Substitutions in a minibinder against an NgoFVII B3-like DNA-binding domain

The target was the restriction endonuclease type II NgoFVII C-terminal B3-like DNA-binding domain-containing protein from Bacillaceae.

Target sequence: MPRSGQYFDVELKRAHLNWGTEGASRSVYRRNEYEVYIPISMDNARRYTIRPGELFHCTSADGFFHGPLKATGSQGKLLEYGKNFHKEGDLRALGYWLKDRHNAREGDIVRVEFTGENSILLQFLRA

Starting binder sequence: QNLMTDEEFFELYFALFPDPDEFEFDPDDEEALKVLEEHQKRLVEKYKDRFTIEEIKELLEVANSYDEKHKGYVENLIKLLEELLKEKQ

Modelled complex:
Amino acid sequence: MPRSGQYFDVELKRAHLNWGTEGASRSVYRRNEYEVYIPISMDNARRYTIRPGELFHCTSADGFFHGPLKATGSQGKLLEYGKNFHKEGDLRALGYWLKDRHNAREGDIVRVEFTGENSILLQFLRA
Amino acid sequence: QNLMTDEEFFELYFALFPDPDEFEFDPDDEEALKVLEEHQKRLVEKYKDRFTIEEIKELLEVANSYDEKHKGYVENLIKLLEELLKEKQ
């Protein structure tokens, strides 16, 4: 499916906002409360053919977040789709945007809009 | 000595454990299970010299919990991680 001009909405859940603070290896050394991710549903990964490791030029509509957004993890029967977004090289950048800039909570929405084949605009939408 | 970065562990974790809510389970789909198991084997081999003991133990705890809820998807992964833990201890 063509990407440009299309978007999907992601409902943030507890797990998405707490990657940095939950897990056994993290309980030994507290990683960082700003480590978060934006999940990609199977339907959207398939619809837009989002591949593991794919990089997108990304900004947020409010100008706070910028940089390469990476689709990581694996999903699909052939493990051919990416599963989560984070900023390449910086697991905290989305957390600064969602937690400091927007005080995001479970239930809030992130809109992922394709502004080109390899470009994304993120928008925060309070529920 | 050459430890995984936080980003590498994050990527590995979400490549090893498909989300059961997003992944259609069919316990009789042997082809999908073979693809998953080969993928898991490849990932463990890729990072085998870079795991800490604590990371292997965390992944084992996650895999055992996953197996209780979604039987059959991670049995081979558990074996690979147990062998890796033996080699490092």

Every structure and binding effect described here was predicted by computation rather than measured.

The first candidate introduced E7D and L36Y into the starting binder, the initial template. In helix 1, Glu7 had hydrogen-bonded to the target's His86 and Gly89 backbone; in helix 2, Leu36 had rested against target Leu79. The pair was expected to weaken binding greatly. Asp7 held Gly89 but lost His86, probably for lack of reach, and Tyr36 only grazed Leu79. Binder Phe14 also lost its backbone bond to target Ser74.

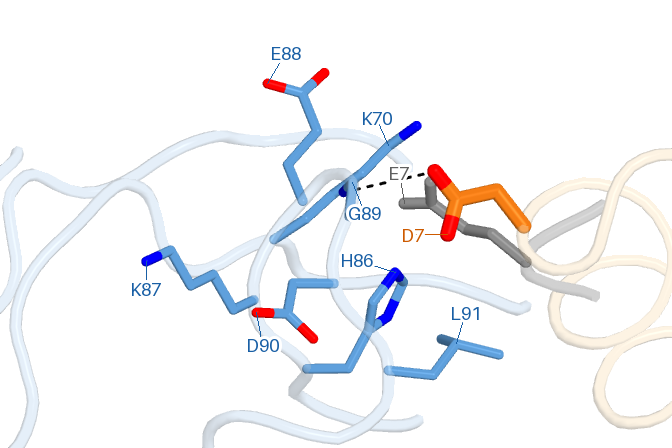
E7D near target His86 and Gly89, with the old side chain gray, the new one orange and target residues blue. The close-ups each come from a single predicted structure, whose polar contacts are dashed; some don't hold up in repeat predictions, and the text doesn't count them.

The next candidate combined F10Y, E22D and L36M. Phe10 had nestled among target Trp19, Tyr37, Asn84, His86 and Leu91, the loop residue Glu22 had touched target Ser41 and bonded to the Met42 backbone, and Leu36 had met Leu79. The predicted consequence for complex formation was a loss. Tyr10 traded Tyr37 and Asn84 for Thr72, perhaps to accommodate its hydroxyl, while Asp22 lost Ser41 and Met36 scarcely reached Leu79.

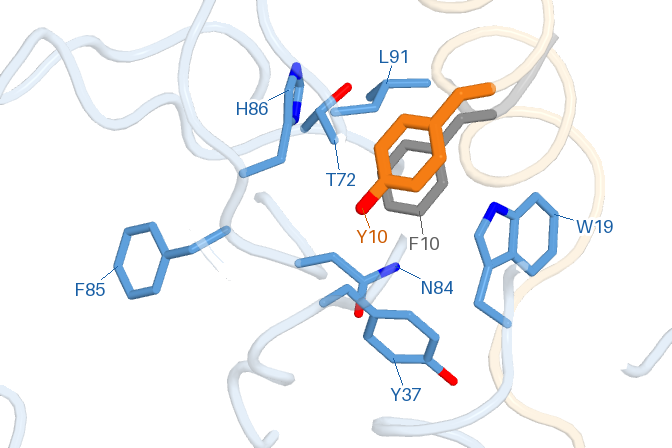
F10Y among target Trp19, Tyr37, Thr72, His86 and Leu91.

E7Q, F9A and E61R followed. Glu7 had bonded to target His86 and Gly89, Phe9 had leaned on Trp19, and Glu61 had brushed Ala24. The computed binding outlook was strongly negative. No reliable placement emerged, so new contacts could not be read, though removing a charge and an aromatic ring from helix 1 may have contributed.

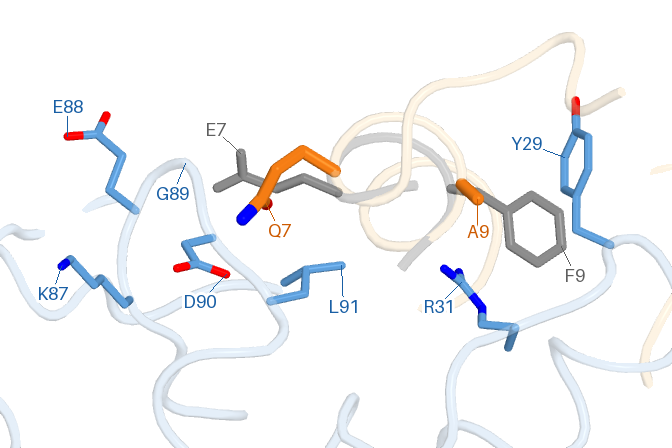
E7Q and F9A with target Tyr29, Arg31, Gly89 and Leu91.

F9W, F10M and V35D replaced both phenylalanines, which had shared target Trp19, and a valine that had touched target Leu78. Against the template, this candidate lost on predicted affinity. Trp9 moved to the target's Ala24, Ser25 and Arg26, and Met10 kept Trp19, Tyr37 and Leu91 but lost Asn84 and His86. Asp35 turned to target Lys77, whose salt bridge with binder Asp29 disappeared. A carboxylate was probably a poor partner for the leucine surface.

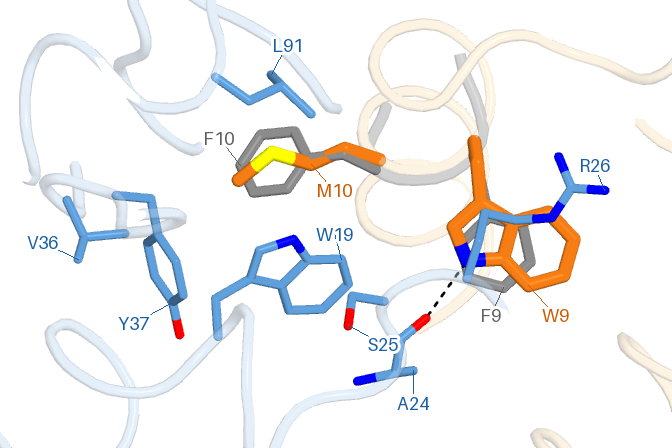
F10M and F9W around target Trp19, Arg26, Tyr37 and Leu91.

Next came Y13Q, E22D and V35E, where the old residues had contacted target Trp19, Ser41 and Met42, and Leu78, respectively. Computationally, this binder bound far less favorably than the template, and its position on the target was uncertain. Making two hydrophobic contact residues polar was a plausible cause.

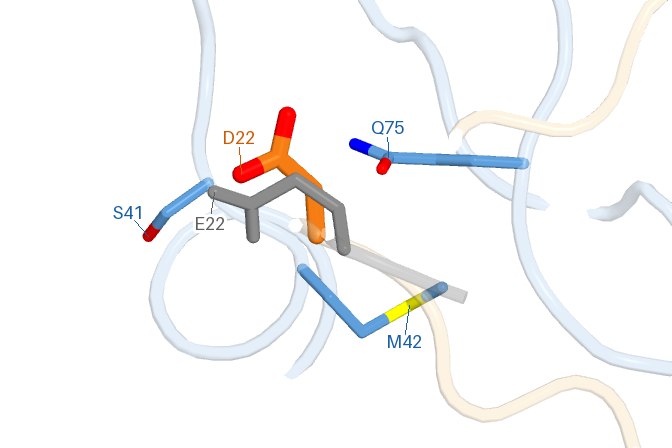
E22D near target Ser41, Met42 and Gln75, with the variant laid onto the template's pose.

Another candidate carried Y13M, F14N and P18T. Tyr13 had touched target Trp19, Phe14 had lain against Trp19, Tyr37, Lys83 and Asn84, and Pro18 had skimmed Lys83. In the prediction, the set seemed to hurt binding. Met13 retained Trp19, and Thr18 remained peripheral. Asn14 hydrogen-bonded to Asn84 and touched Thr72 but lost Trp19, Tyr37 and Lys83, suggesting that a polar bond was poor compensation for nonpolar bulk.

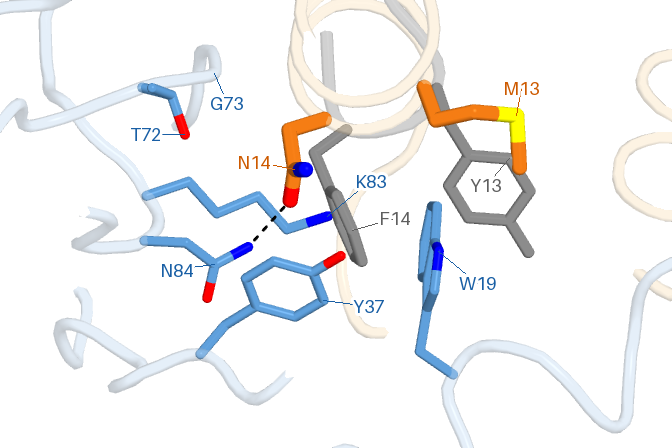
F14N and Y13M beside target Trp19, Tyr37, Lys83 and Asn84.

L33M and E37R altered helix 2 at positions that had made no persistent contact with the target. They were expected to improve binding, and this candidate became the template. Neither new side chain engaged the target, although binder Phe9 and Tyr13 now reached target Ala24. The contacts did not really explain the gain, which may have arisen indirectly within the binder.

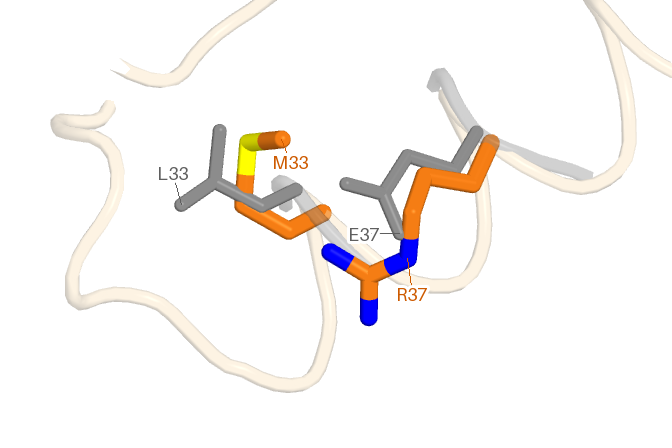
L33M and E37R, with no target residue close enough to be drawn.

F10L, D19N and E22M were made on that template, in which Phe10 had sat in the target's Trp19–Tyr37–His86 pocket, Asp19 had met Lys83 and Glu22 had met Met42. For complex formation, the modelled result was a large loss. Leu10 held only Trp19 and Leu91, Asn19 drew back from Lys83, and Met22 still touched Met42. Leucine was probably too small to span the pocket, though the lost charges could also have mattered.

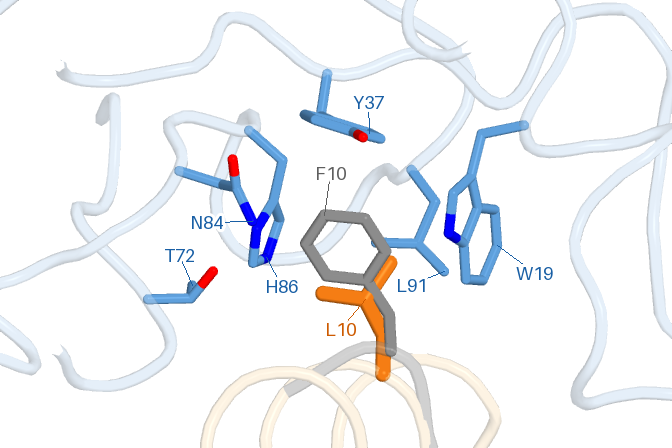
F10L among target Trp19, Tyr37, Asn84, His86 and Leu91.

F14M, F17M and E24D came next. Phe14 had covered target Trp19, Tyr37, Lys83 and Asn84, the Phe17 backbone had bonded to Lys83, and Glu24 had touched Met42 and formed a salt bridge with Arg46. The predicted outlook for binding was positive, and all three substitutions joined the template. Met14 preserved the ring's contacts and the backbone bond to Ser74, and its backbone also bonded to Lys83. Met17 kept its backbone bond, while Asp24 kept Met42 but lost Arg46. A flexible nonpolar chain may have let the end of helix 1 settle better, but no substitution could be credited alone.

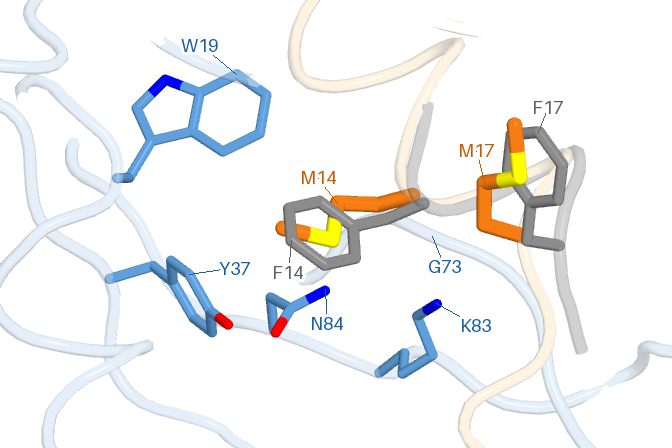
F14M and F17M beside target Trp19, Tyr37, Lys83 and Asn84.

The new template then received E22N, V35W and E58N. Glu22 had engaged target Ser41 and Met42, Val35 had touched Leu78 and Leu79, and Glu58, in helix 3, had bonded to the Ser25 backbone and paired with Arg31. On predicted affinity the candidate fell far behind the template, with no trustworthy docked arrangement. Losing the salt bridge or crowding the leucines with tryptophan could each have contributed.

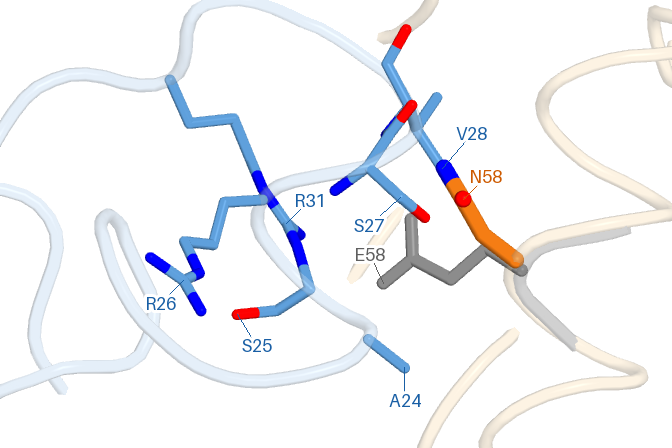
E58N near target Ser25 and Arg31, with the variant laid onto the template's pose.

F9Y and A15S each added a hydroxyl, where Phe9 had touched target Trp19 and Ala15 had grazed Gly73 and Ser74. In the calculation, this binder compared unfavorably with the template. Tyr9 kept Trp19 and added Arg26, and Ser15 remained marginal. Binder Glu58 lost its bond to the target's Ser25 backbone, possibly disturbed by the tyrosine reaching the same target helix.

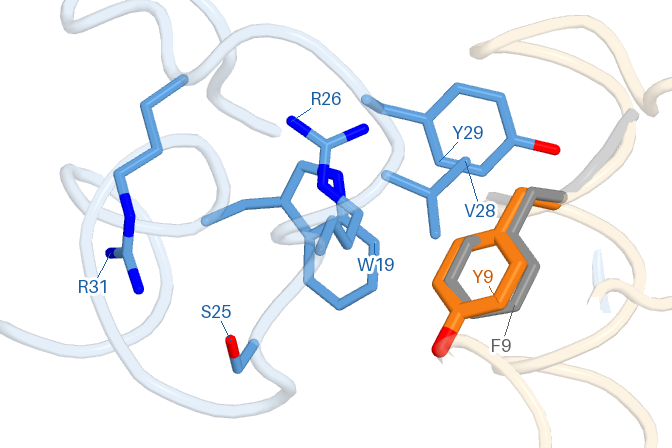
F9Y near target Trp19, Ser25 and Arg26.

H39R and E55K replaced a histidine that had rested on target Leu79 and a glutamate at the fringe of target Tyr29. The pair appeared to hurt modelled binding badly. Arg39 retained Leu79 and hydrogen-bonded to Ser74, but Lys55 sat near the target's similarly positive Arg31, and binder Met14 lost hold of target Lys83. Charge repulsion was a likely contributor.

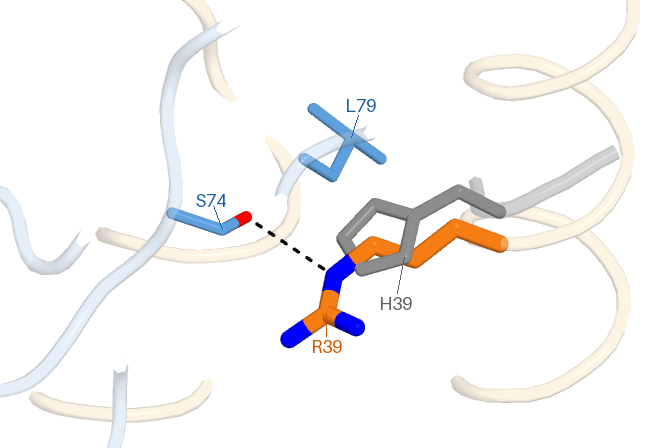
H39R beside target Ser74 and Leu79.

E11L was then paired with E55R. Glu11 had formed a salt bridge with target Lys70 and touched Thr72 and His86, while Glu55 had just reached Tyr29. These substitutions were expected to weaken binding severely, and the complex could not be modelled with confidence. Leucine could not replace the salt bridge, and arginine may again have brought positive charge toward target Arg31.

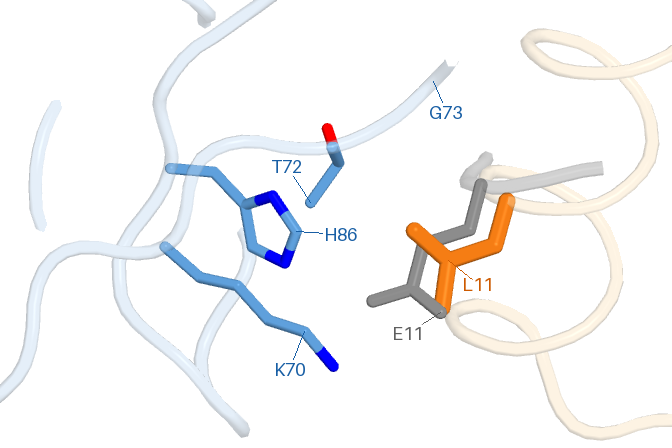
E11L with target Lys70, Thr72 and His86.

E7Y, D29A and A32P changed the glutamate bonded to target His86 and Gly89, the aspartate paired with target Lys77, and an alanine against that same lysine. The computed effect on complex formation was a heavy loss. Tyr7 kept both hydrogen bonds and spread onto Glu88 and Leu91, but Ala29 lost Lys77, and binder Phe9 left target Trp19. Pro32 still touched Lys77, yet proline may have strained helix 2. Extra contact at one position had not meant a better design.

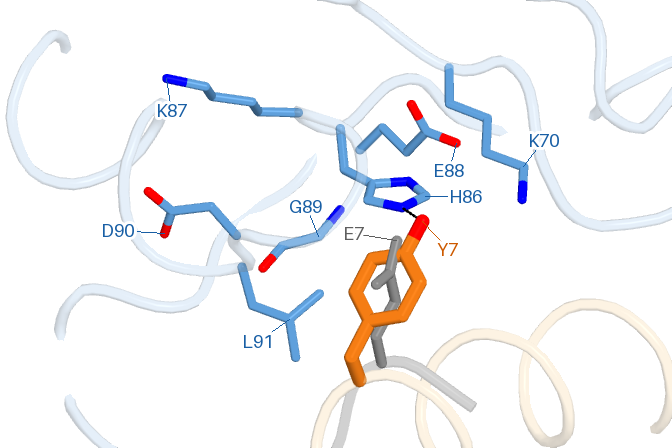
E7Y among target His86, Glu88, Gly89 and Leu91.

D29N, E58Y and E61A removed carboxylates that had, respectively, paired with target Lys77, engaged Ser25 and Arg31, and brushed Ala24. The predicted binding outlook was very poor. Asn29 hardly met Lys77, Tyr58 shifted to Gly20, Tyr29 and the Trp19 backbone, and Ala61 settled against Ala24. Binder Asp6 picked up target Arg31, which apparently did not make up for the original salt bridges or for Met14's lost backbone bond to target Ser74.

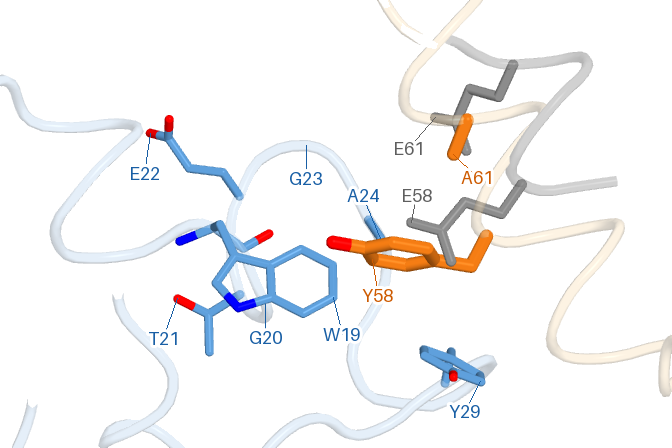
E58Y and E61A near target Trp19, Gly20, Ala24 and Tyr29.

E7T, F9L and E11K all fell in helix 1, at residues that had engaged target His86 and Gly89, Trp19, and Lys70, respectively. Against the template, the candidate lost heavily on computed affinity, and no dependable binding mode was found. Lys11 would have faced Lys70 with the same charge, and threonine was probably too short to do the work of Glu7.

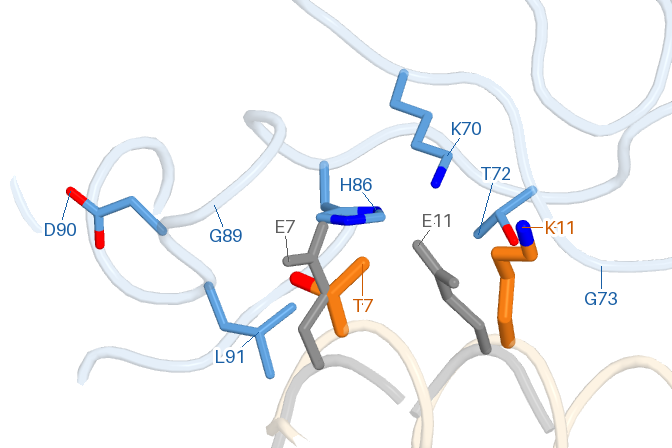
E7T and E11K near target Lys70, His86 and Gly89, with the variant laid onto the template's pose.

F10Y returned alongside D24I and V74L. Phe10 had occupied its pocket beside target Tyr37, Asp24 had touched target Met42, and Val74, in helix 4, had made no lasting target contact. Computationally, this binder bound less well than the template. Tyr10 again lost Tyr37, reinforcing the suspicion that the hydroxyl fitted poorly. Ile24 let go of Met42, and Leu74 stayed out of the interface.

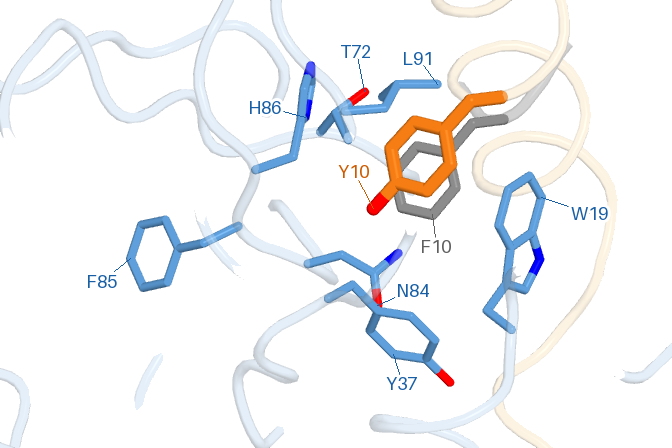
F10Y with target Trp19, Tyr37, Thr72, His86 and Leu91.

M14N and E58Y replaced the methionine lying against target Trp19, Tyr37, Lys83 and Asn84 and the glutamate holding Ser25 and Arg31. Together they seemed to damage predicted binding greatly. Asn14 bonded to Asn84 and kept the Ser74 backbone bond but shed the nonpolar contacts, much as before. Tyr58 moved to Trp19 and Gly23, giving up Ser25 and the salt bridge. Both losses probably counted.

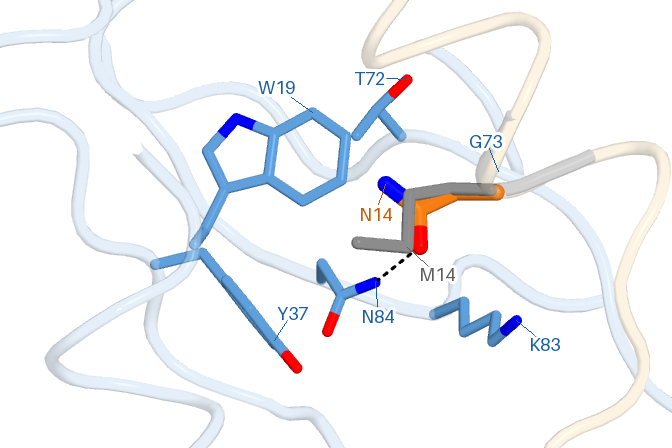
M14N beside target Trp19, Tyr37, Lys83 and Asn84.

A15N and E22Y enlarged an alanine that had skimmed target Gly73 and Ser74 and a glutamate that had engaged target Ser41 and Met42. They were expected to weaken binding sharply, and the binder's placement was left unresolved. Crowding at either site was possible, but there were no reliable contacts to confirm it.

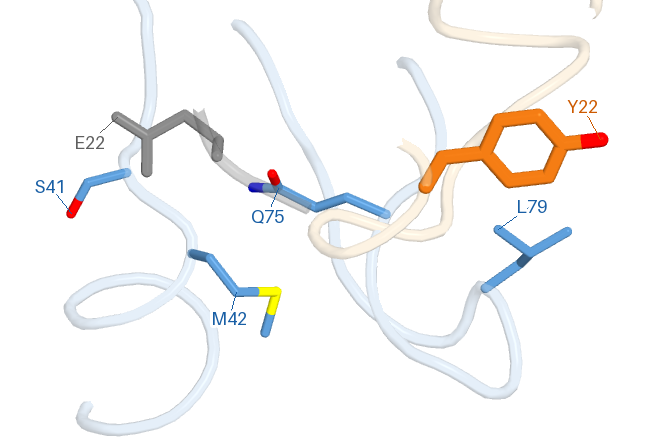
E22Y near target Ser41, Met42 and Gln75, with the variant laid onto the template's pose.

The best design overall carried L33M, E37R, F14M, F17M and E24D. It had a confidently modelled interface and was predicted to bind far better than the starting binder.

Final binder sequence: QNLMTDEEFFELYMALMPDPDEFDFDPDDEEAMKVLREHQKRLVEKYKDRFTIEEIKELLEVANSYDEKHKGYVENLIKLLEELLKEKQ

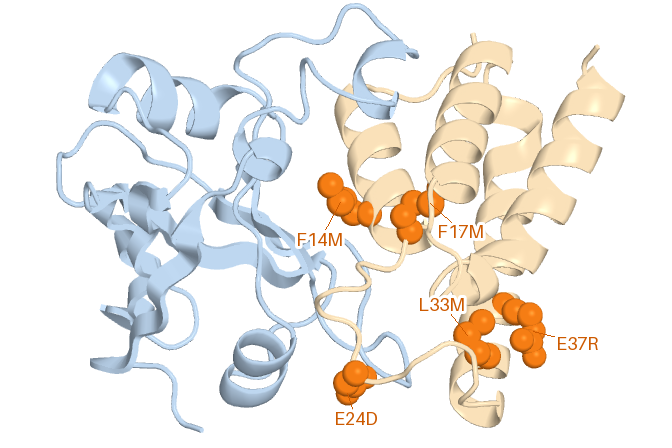
The whole final complex, with the target pale blue, the binder pale orange and side chains that differ from the start as orange spheres.

Because substitutions always came in groups, the preferences at single positions remained inferences. The predictions favored a nonpolar face on binder helix 1, with Phe9, Phe10, Tyr13 and Met14 gathered around target Trp19. Position 10 did best as phenylalanine, reaching from target Tyr37 to His86 and Leu91. Position 14 suited methionine or phenylalanine rather than asparagine, with its backbone bonded to target Ser74. On helix 2, Val35, Leu36 and His39 covered the target's Leu78 and Leu79, and candidates with acidic or bulky aromatic residues at 35, or any replacement tried at 36, fared worse.

Around these patches, the predictions favored acidic binder residues: Glu7 at target His86 and Gly89, Glu11 at Lys70, Glu22 at Ser41 and Met42, Asp29 at Lys77, and Glu58 at Ser25 and Arg31. They argued against shortening or neutralizing these side chains, placing positive charge at 11 or 55, introducing proline at 32, or trading established nonpolar contacts and salt bridges for new hydrogen bonds.